The target was the Immunity protein 35 domain-containing protein from Pseudomonas.

Target sequence: MISFEESLDMVINHLSKSPMPLVITYSEGFPDGWLFCFNSKQYVETGDFSFQLVGNGPIFVDKDTGELHFFGTALPPKEYVEEYSLRKRDKK

Starting nanobody binder, numbered sequentially rather than by an antibody scheme: QVQLVESGGALVQPGGSLRLSCAASGFTSSILAMRWYRQAPGKEREWVAGMIAYTGEKSYEDSVKGRFTISRDDARNTVYLQMNSLKPEDTAVYYCNVRTIRRYWGQGTQVTVSS

Folding the sequences together gives this model.
Amino acid sequence: MISFEESLDMVINHLSKSPMPLVITYSEGFPDGWLFCFNSKQYVETGDFSFQLVGNGPIFVDKDTGELHFFGTALPPKEYVEEYSLRKRDKK
Amino acid sequence: QVQLVESGGALVQPGGSLRLSCAASGFTSSILAMRWYRQAPGKEREWVAGMIAYTGEKSYEDSVKGRFTISRDDARNTVYLQMNSLKPEDTAVYYCNVRTIRRYWGQGTQVTVSS
Repeated sequence: MISFEESLDMVINHLSKSPMPLVITYSEGFPDGWLFCFNSKQYVETGDFSFQLVGNGPIFVDKDTGELHFFGTALPPKEYVEEYSLRKRDKK
Repeated sequence: QVQLVESGGALVQPGGSLRLSCAASGFTSSILAMRWYRQAPGKEREWVAGMIAYTGEKSYEDSVKGRFTISRDDARNTVYLQMNSLKPEDTAVYYCNVRTIRRYWGQGTQVTVSS
């Protein structure tokens, strides 16, 4: 089981690969892990829509496996987390 | 040039309080998170508290929840750790950590909780 701090570091490592500076704009804990939302630094600082990311679905870190899961943007993030957790239980 | 300078470590009695400070300067990259770690003698360094820079959202290791509070003063570029109800097991060198795309560490400040 990994900590929130470890999961945050993993997400930051992933976001740092982008040529555009990215920042975490939201995080939330769930029974199976942590959810992180992000956008471009320039968009959050300026409000300039030319820097707003599109299709930047949230990243979920499974606290048991340490794996990053990249969700879509068609549903609210919490619904993706619920679907993930149900699938995880059904694999048993 | 990046500098992190911790201060406020002291010898205190059990049940006492301390406030640690971490003055940050020289950063040219975006700060993504600010954290406190500690390392007790003979143990690995462990995370204590953190804050996501953009949102201000705080997080804590279970053993310090309700006793420790991370905070910041943006005007002074300073991160704080308020430690209340101190216990002998809190004895450690406390390190400030600032995360950009890189990790930056301070030199540490000694906290000793003993009667």

All structures and effects on binding described here were predicted by computation, and none was measured.

## Mutant 1: Tyr54Leu

In the binder's CDR2, tyrosine 54 was changed to leucine. The tyrosine had rested against target Thr25 and Val44. The leucine variant was predicted to be a weaker binder than the starting design, which remained the baseline. It could not be placed on the target with confidence, but leucine may have been too short to cover the surface spanned by the aromatic ring.

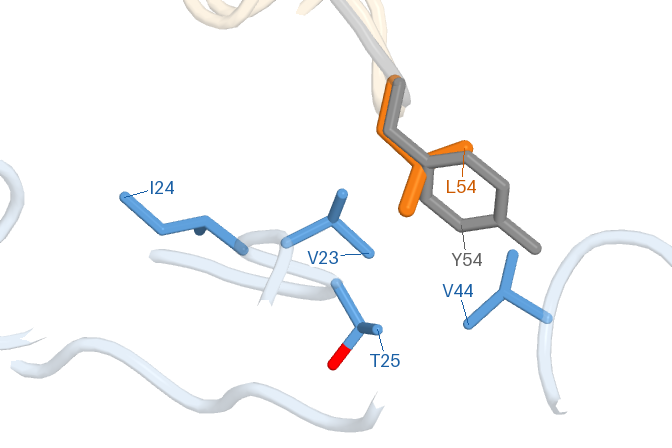
Binder tyrosine 54 (gray) to leucine (orange), with target Val23, Ile24, Thr25 and Val44 in blue. In every panel, a dashed line is a polar contact in that particular model; the description keeps to bonds found in a majority of the models.

## Mutant 2: Glu57Phe

Glutamate 57 of CDR2, which hydrogen-bonded to target Ser27, was changed to phenylalanine. Predicted binding was impaired, and the change was dropped. No reliable binding geometry emerged. Phenylalanine has no polar group to offer the serine, so loss of the hydrogen bond was a plausible cause.

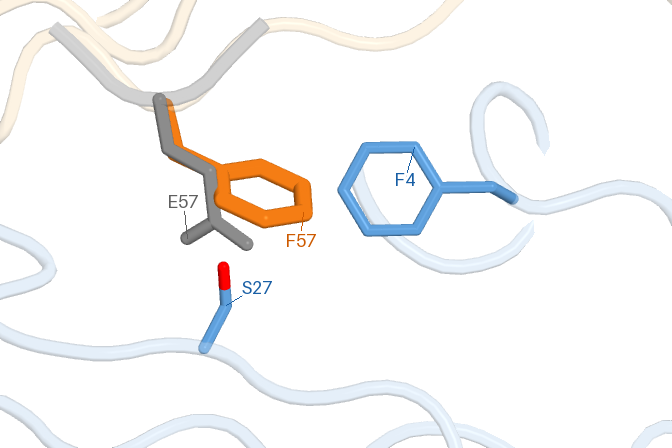
Binder glutamate 57 to phenylalanine, with target Phe4 and Ser27.

## Mutant 3: Arg99Ile

Arginine 99 of CDR3 was changed to isoleucine. Along a target helix, the arginine had formed a salt bridge with Asp9, lain against Ile12 and hydrogen-bonded to Asn13. In this model, the change appeared to leave the nanobody worse at binding, and arginine was kept. The new contacts were uncertain, but a short hydrocarbon side chain could reproduce neither polar interaction, which probably accounted for the loss.

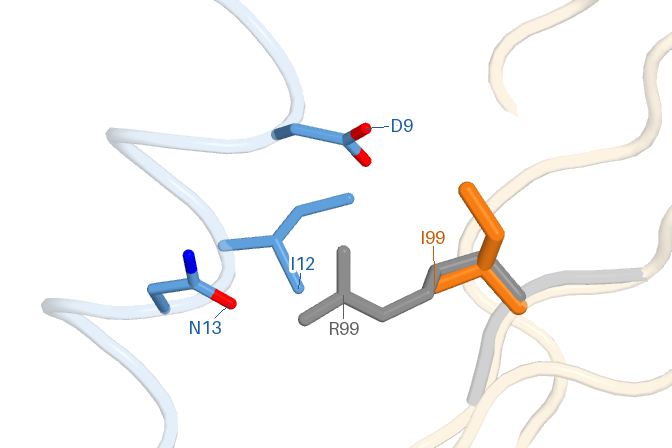
Binder arginine 99 to isoleucine, overlaid on the baseline pose, with target Asp9, Ile12 and Asn13.

## Mutant 4: Thr55Asn

Threonine 55 of CDR2, which sat against Thr25 in a target strand, was changed to asparagine. Carrying this change, the modelled complex appeared less stable than the baseline, so threonine stayed. The mutant's position on the target was unresolved. The branched, methyl-bearing threonine may have fitted the strand better than a more polar amide.

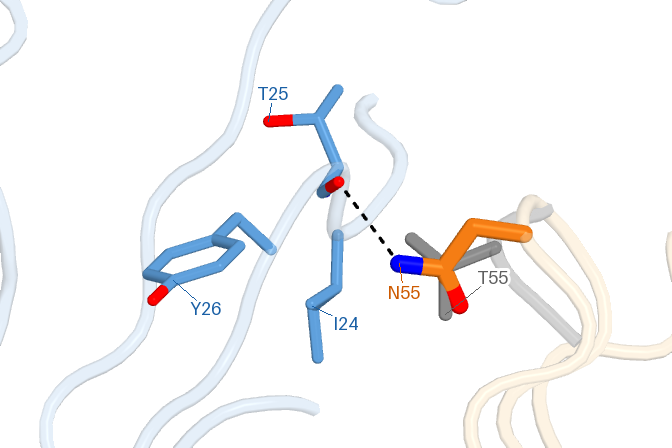
Binder threonine 55 to asparagine, with target Ile24, Thr25 and Tyr26.

## Mutant 5: Ser30Thr

Serine 30 of CDR1 was changed to threonine. The serine had both leaned on target Lys41 and hydrogen-bonded to it. The threonine variant was predicted to be a stronger binder and became the baseline. It made the same two interactions, so the contacts alone did not explain the gain. The added methyl group may have restricted the side chain's movement while preserving its hydroxyl.

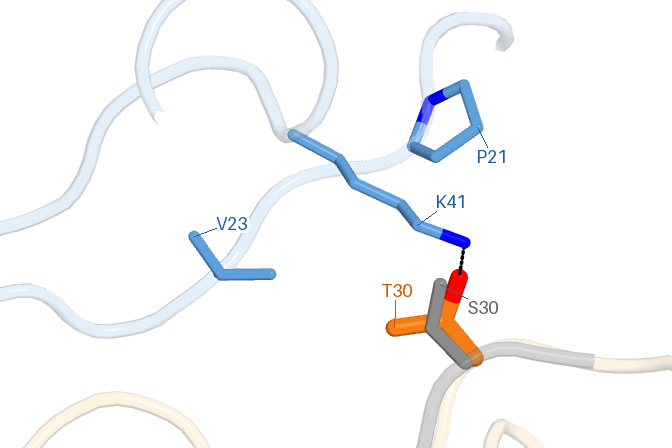
Binder serine 30 to threonine, with target Pro21, Val23 and Lys41.

## Mutant 6: Leu32Lys

Leucine 32 of CDR1, which lay against target Ile12 and Val23, was changed to lysine. Computed binding was severely impaired, and leucine was retained. No dependable arrangement of the complex was obtained. The likely cost was that of drawing a charged amine out of water and toward two hydrophobic side chains that could not compensate for it.

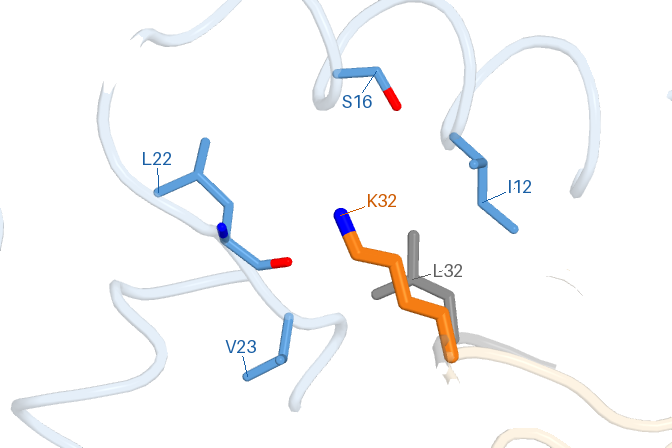
Binder leucine 32 to lysine, overlaid on the baseline pose, with target Ile12, Ser16, Leu22 and Val23.

## Mutant 7: Ile52Glu

Isoleucine 52 of CDR2, in contact with target Leu8 and Ile24, was changed to glutamate. In the model, this appeared to leave the nanobody far worse at binding, and the baseline stood. The mutant could not be positioned reliably. As at binder position 32, a charge facing a nonpolar patch probably carried a large desolvation penalty.

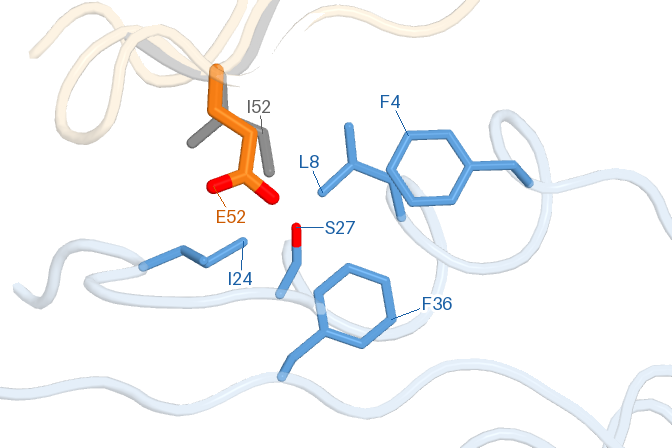
Binder isoleucine 52 to glutamate, overlaid on the baseline pose, with target Phe4, Leu8, Ile24, Ser27 and Phe36.

## Mutant 8: Thr100Ser

Threonine 100 of CDR3, which only grazed target Ile12, was changed to serine. With this change, the predicted complex appeared about as stable as the baseline, and threonine was kept. The serine brushed target Ile12 and Ser16, while binder Tyr37 lost its packing against target Glu5. Position 100 seemed too peripheral for one methyl group to matter.

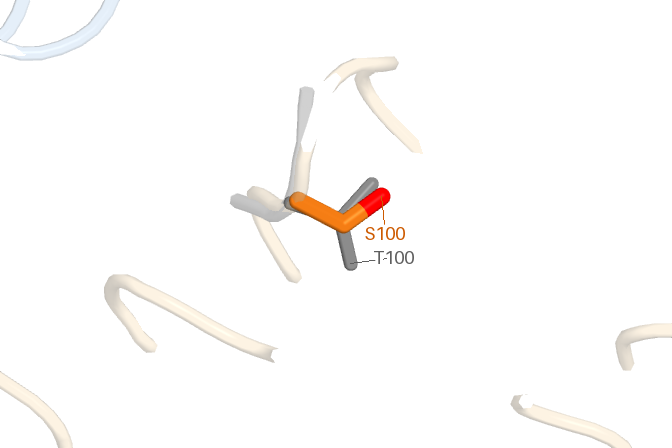
Binder threonine 100 to serine, with no target residue near enough to be drawn.

## Mutant 9: Ile52Leu

Binder isoleucine 52, which touched target Leu8 and Ile24, was changed to leucine. This variant was predicted to bind much like the baseline and was not adopted. Leucine kept the contact with Leu8 but not with Ile24. Nearby, binder Tyr54 left target Thr25 and gained packing and a hydrogen bond with target Glu45. These gains and losses may have roughly cancelled.

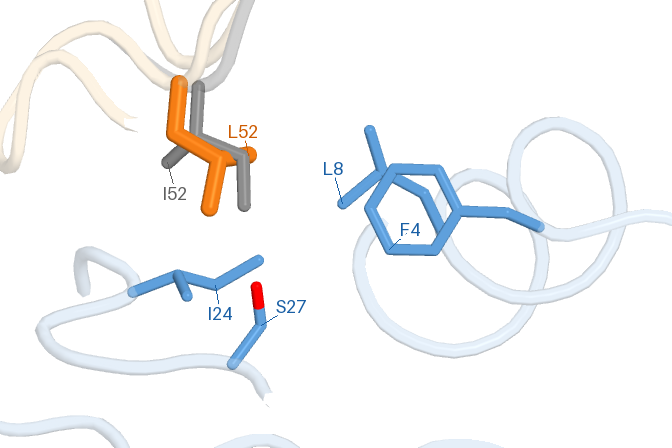
Binder isoleucine 52 to leucine, with target Phe4, Leu8, Ile24 and Ser27.

## Mutant 10: Glu57Gln

Binder glutamate 57, the hydrogen-bond partner of target Ser27, was changed to glutamine. Predicted binding was greatly improved, and this mutant, which also carried Thr30, became the baseline. Glutamine preserved the bond to Ser27. Binder Tyr54 exchanged its contact with target Thr25 for packing and a hydrogen bond with target Glu45, and binder Tyr37 no longer rested against target Glu5.

The same Tyr54 shift had accompanied no net gain in mutant 9, so charge offered a likelier explanation. The target is acidic, and a neutral amide may have relieved repulsion while keeping a hydrogen bond that phenylalanine, also neutral, could not form.

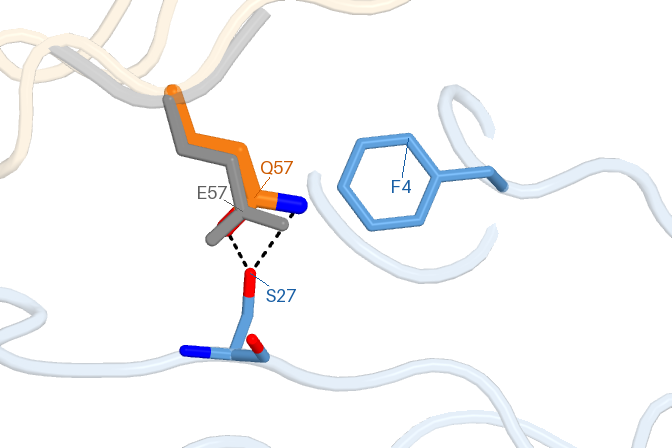
Binder glutamate 57 to glutamine, with target Phe4 and Ser27.

## Mutant 11: Ile52Leu with Gln57

Binder isoleucine 52, still against target Leu8 and Ile24, was changed to leucine on the new baseline. In this model, the change appeared to leave the nanobody worse at binding, so isoleucine remained. Leucine now met target Ile24 and Tyr26 but lost Leu8. Binder Tyr37 and Trp47 gained contacts with target Glu5 and Phe4, respectively, and binder Gln57 hydrogen-bonded to the backbone of target Ser27.

These added contacts did not explain the decline. In neither background did leucine bridge Leu8 and Ile24, and here the Tyr54 bond to target Glu45 was already present, perhaps leaving less to offset that loss.

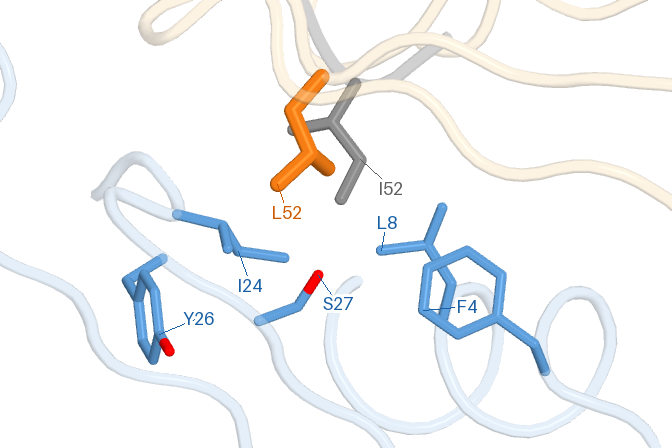
Binder isoleucine 52 to leucine, with target Phe4, Leu8, Ile24, Tyr26 and Ser27.

## Mutant 12: Tyr54Phe

Binder tyrosine 54 was changed to phenylalanine. In this baseline, the tyrosine lay against target Val23, Val44 and Glu45 and hydrogen-bonded to Glu45. Carrying phenylalanine, the modelled complex appeared far less stable, and the change was discarded. The ring contacted target Val23, Thr25 and Val44, but both interactions with Glu45 were gone. Because only the hydroxyl had been removed, its hydrogen bond was probably important.

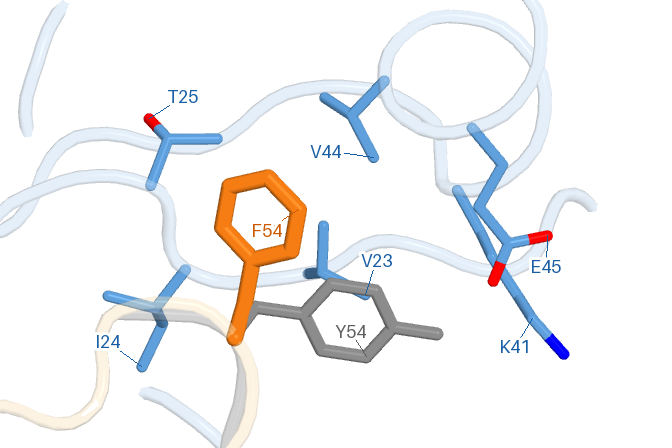
Binder tyrosine 54 to phenylalanine, with target Val23, Ile24, Thr25, Lys41, Val44 and Glu45.

## Mutant 13: Ala33His

Alanine 33 of CDR1, which only just reached target Leu8 and Ile12, was changed to histidine. The histidine variant was predicted to be a much weaker binder than the baseline and was not kept. Histidine made fuller contact with Leu8, which by itself did not explain the result. Its ring was perhaps too bulky or too polar for the space beside these aliphatic residues.

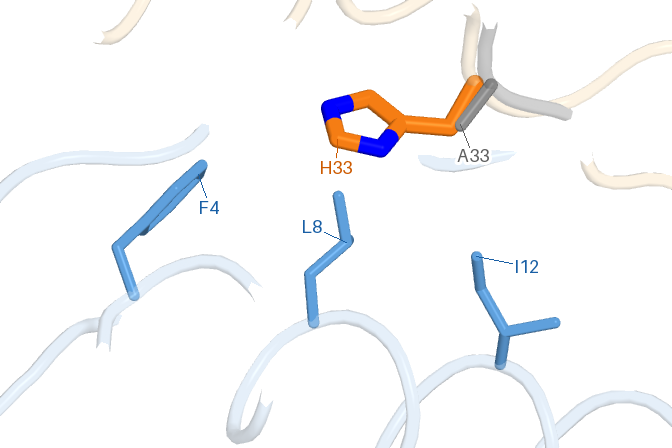
Binder alanine 33 to histidine, with target Phe4, Leu8 and Ile12.

## Mutant 14: Ser59Val

Serine 59 of CDR2, which rested against target Phe4, was changed to valine. Computed binding was essentially unchanged, and serine stayed in the baseline. Valine also contacted Phe4, while binder Ile52 lost its contact with target Leu8. Any benefit of a more hydrophobic neighbour for Phe4 may have been offset by that loss.

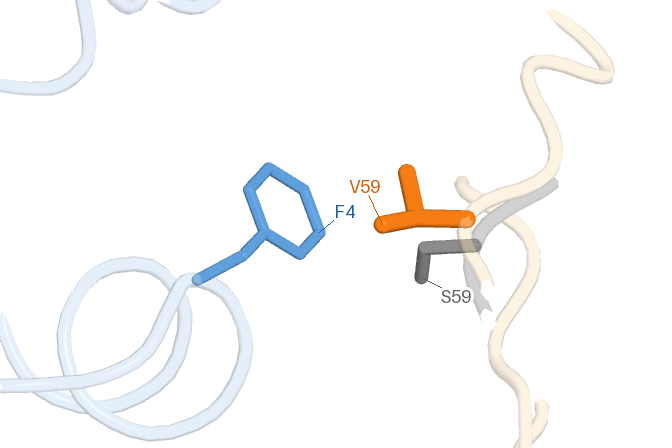
Binder serine 59 to valine, with target Phe4.

## Mutant 15: Tyr54Gln

Binder tyrosine 54, which contacted target Val23, Val44 and Glu45 and hydrogen-bonded to that glutamate, was changed to glutamine. In the model, this appeared to leave the nanobody far worse at binding, and tyrosine was retained. Glutamine touched both valines but did not engage Glu45. Together with the leucine and phenylalanine mutants, this suggested that the site favored a rigid ring and a terminal hydroxyl in combination.

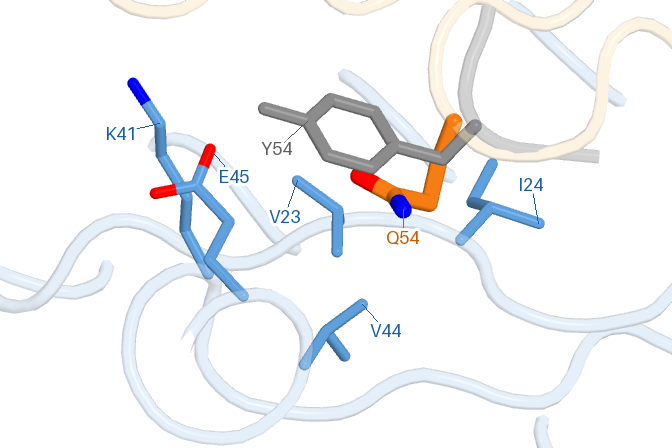
Binder tyrosine 54 to glutamine, with target Val23, Ile24, Lys41, Val44 and Glu45.

## Mutant 16: Ala33Val

Binder alanine 33, in marginal contact with target Leu8 and Ile12, was changed to valine. Carrying valine, the predicted complex appeared more stable than the baseline, and the change was adopted. Valine settled against Leu8, and binder Ser59 gained a hydrogen bond to target Glu5. Histidine had also reached Leu8, so the benefit probably depended on filling the gap with a compact, nonpolar group.

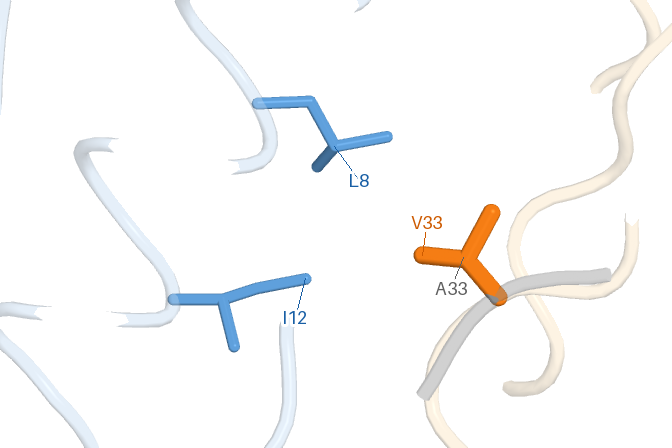
Binder alanine 33 to valine, with target Leu8 and Ile12.

## Final design and target preferences

The best design combined three changes: serine 30 to threonine, alanine 33 to valine and glutamate 57 to glutamine. It was predicted to bind far better than the starting nanobody, and its interface was modelled with confidence.

Final sequence: QVQLVESGGALVQPGGSLRLSCAASGFTSTILVMRWYRQAPGKEREWVAGMIAYTGQKSYEDSVKGRFTISRDDARNTVYLQMNSLKPEDTAVYYCNVRTIRRYWGQGTQVTVSS

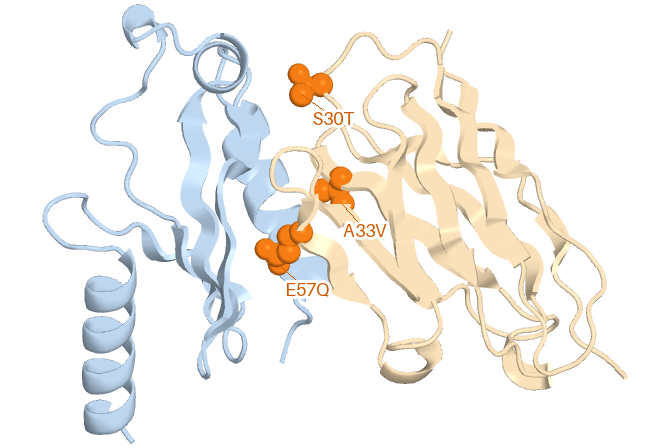
The whole final complex, with the target in pale blue, the binder in pale orange and the side chains that differ from the start as orange spheres.

The predictions favored aliphatic binder residues over the hydrophobic surface formed by target Leu8, Ile12, Val23 and Ile24: leucine at 32, valine at 33 and isoleucine at 52. Around these, they favored neutral hydrogen-bonding side chains, namely threonine at 30 for target Lys41, glutamine at 57 for target Ser27, and tyrosine at 54 to cover target Val23 and Val44 while reaching Glu45.

The target's acidic helix was met by binder Arg35, Arg99 and Arg103, all paired with target Asp9 and the first also with Glu5, although only Arg99 was tested. Binder Trp47 and Ile101, also untested, lay against target Glu5 and Ser16, respectively, and threonine was preferred to asparagine at 55, beside target Thr25. Binder positions 59 and 100 each tolerated a small substitution without benefit.

The predictions argued most strongly against a charge at binder position 32 or 52, a bulky polar ring at 33 and the loss of tyrosine at 54. They also disfavored trading Arg99 for a short hydrophobic residue, and either a negative charge or a nonpolar ring at 57.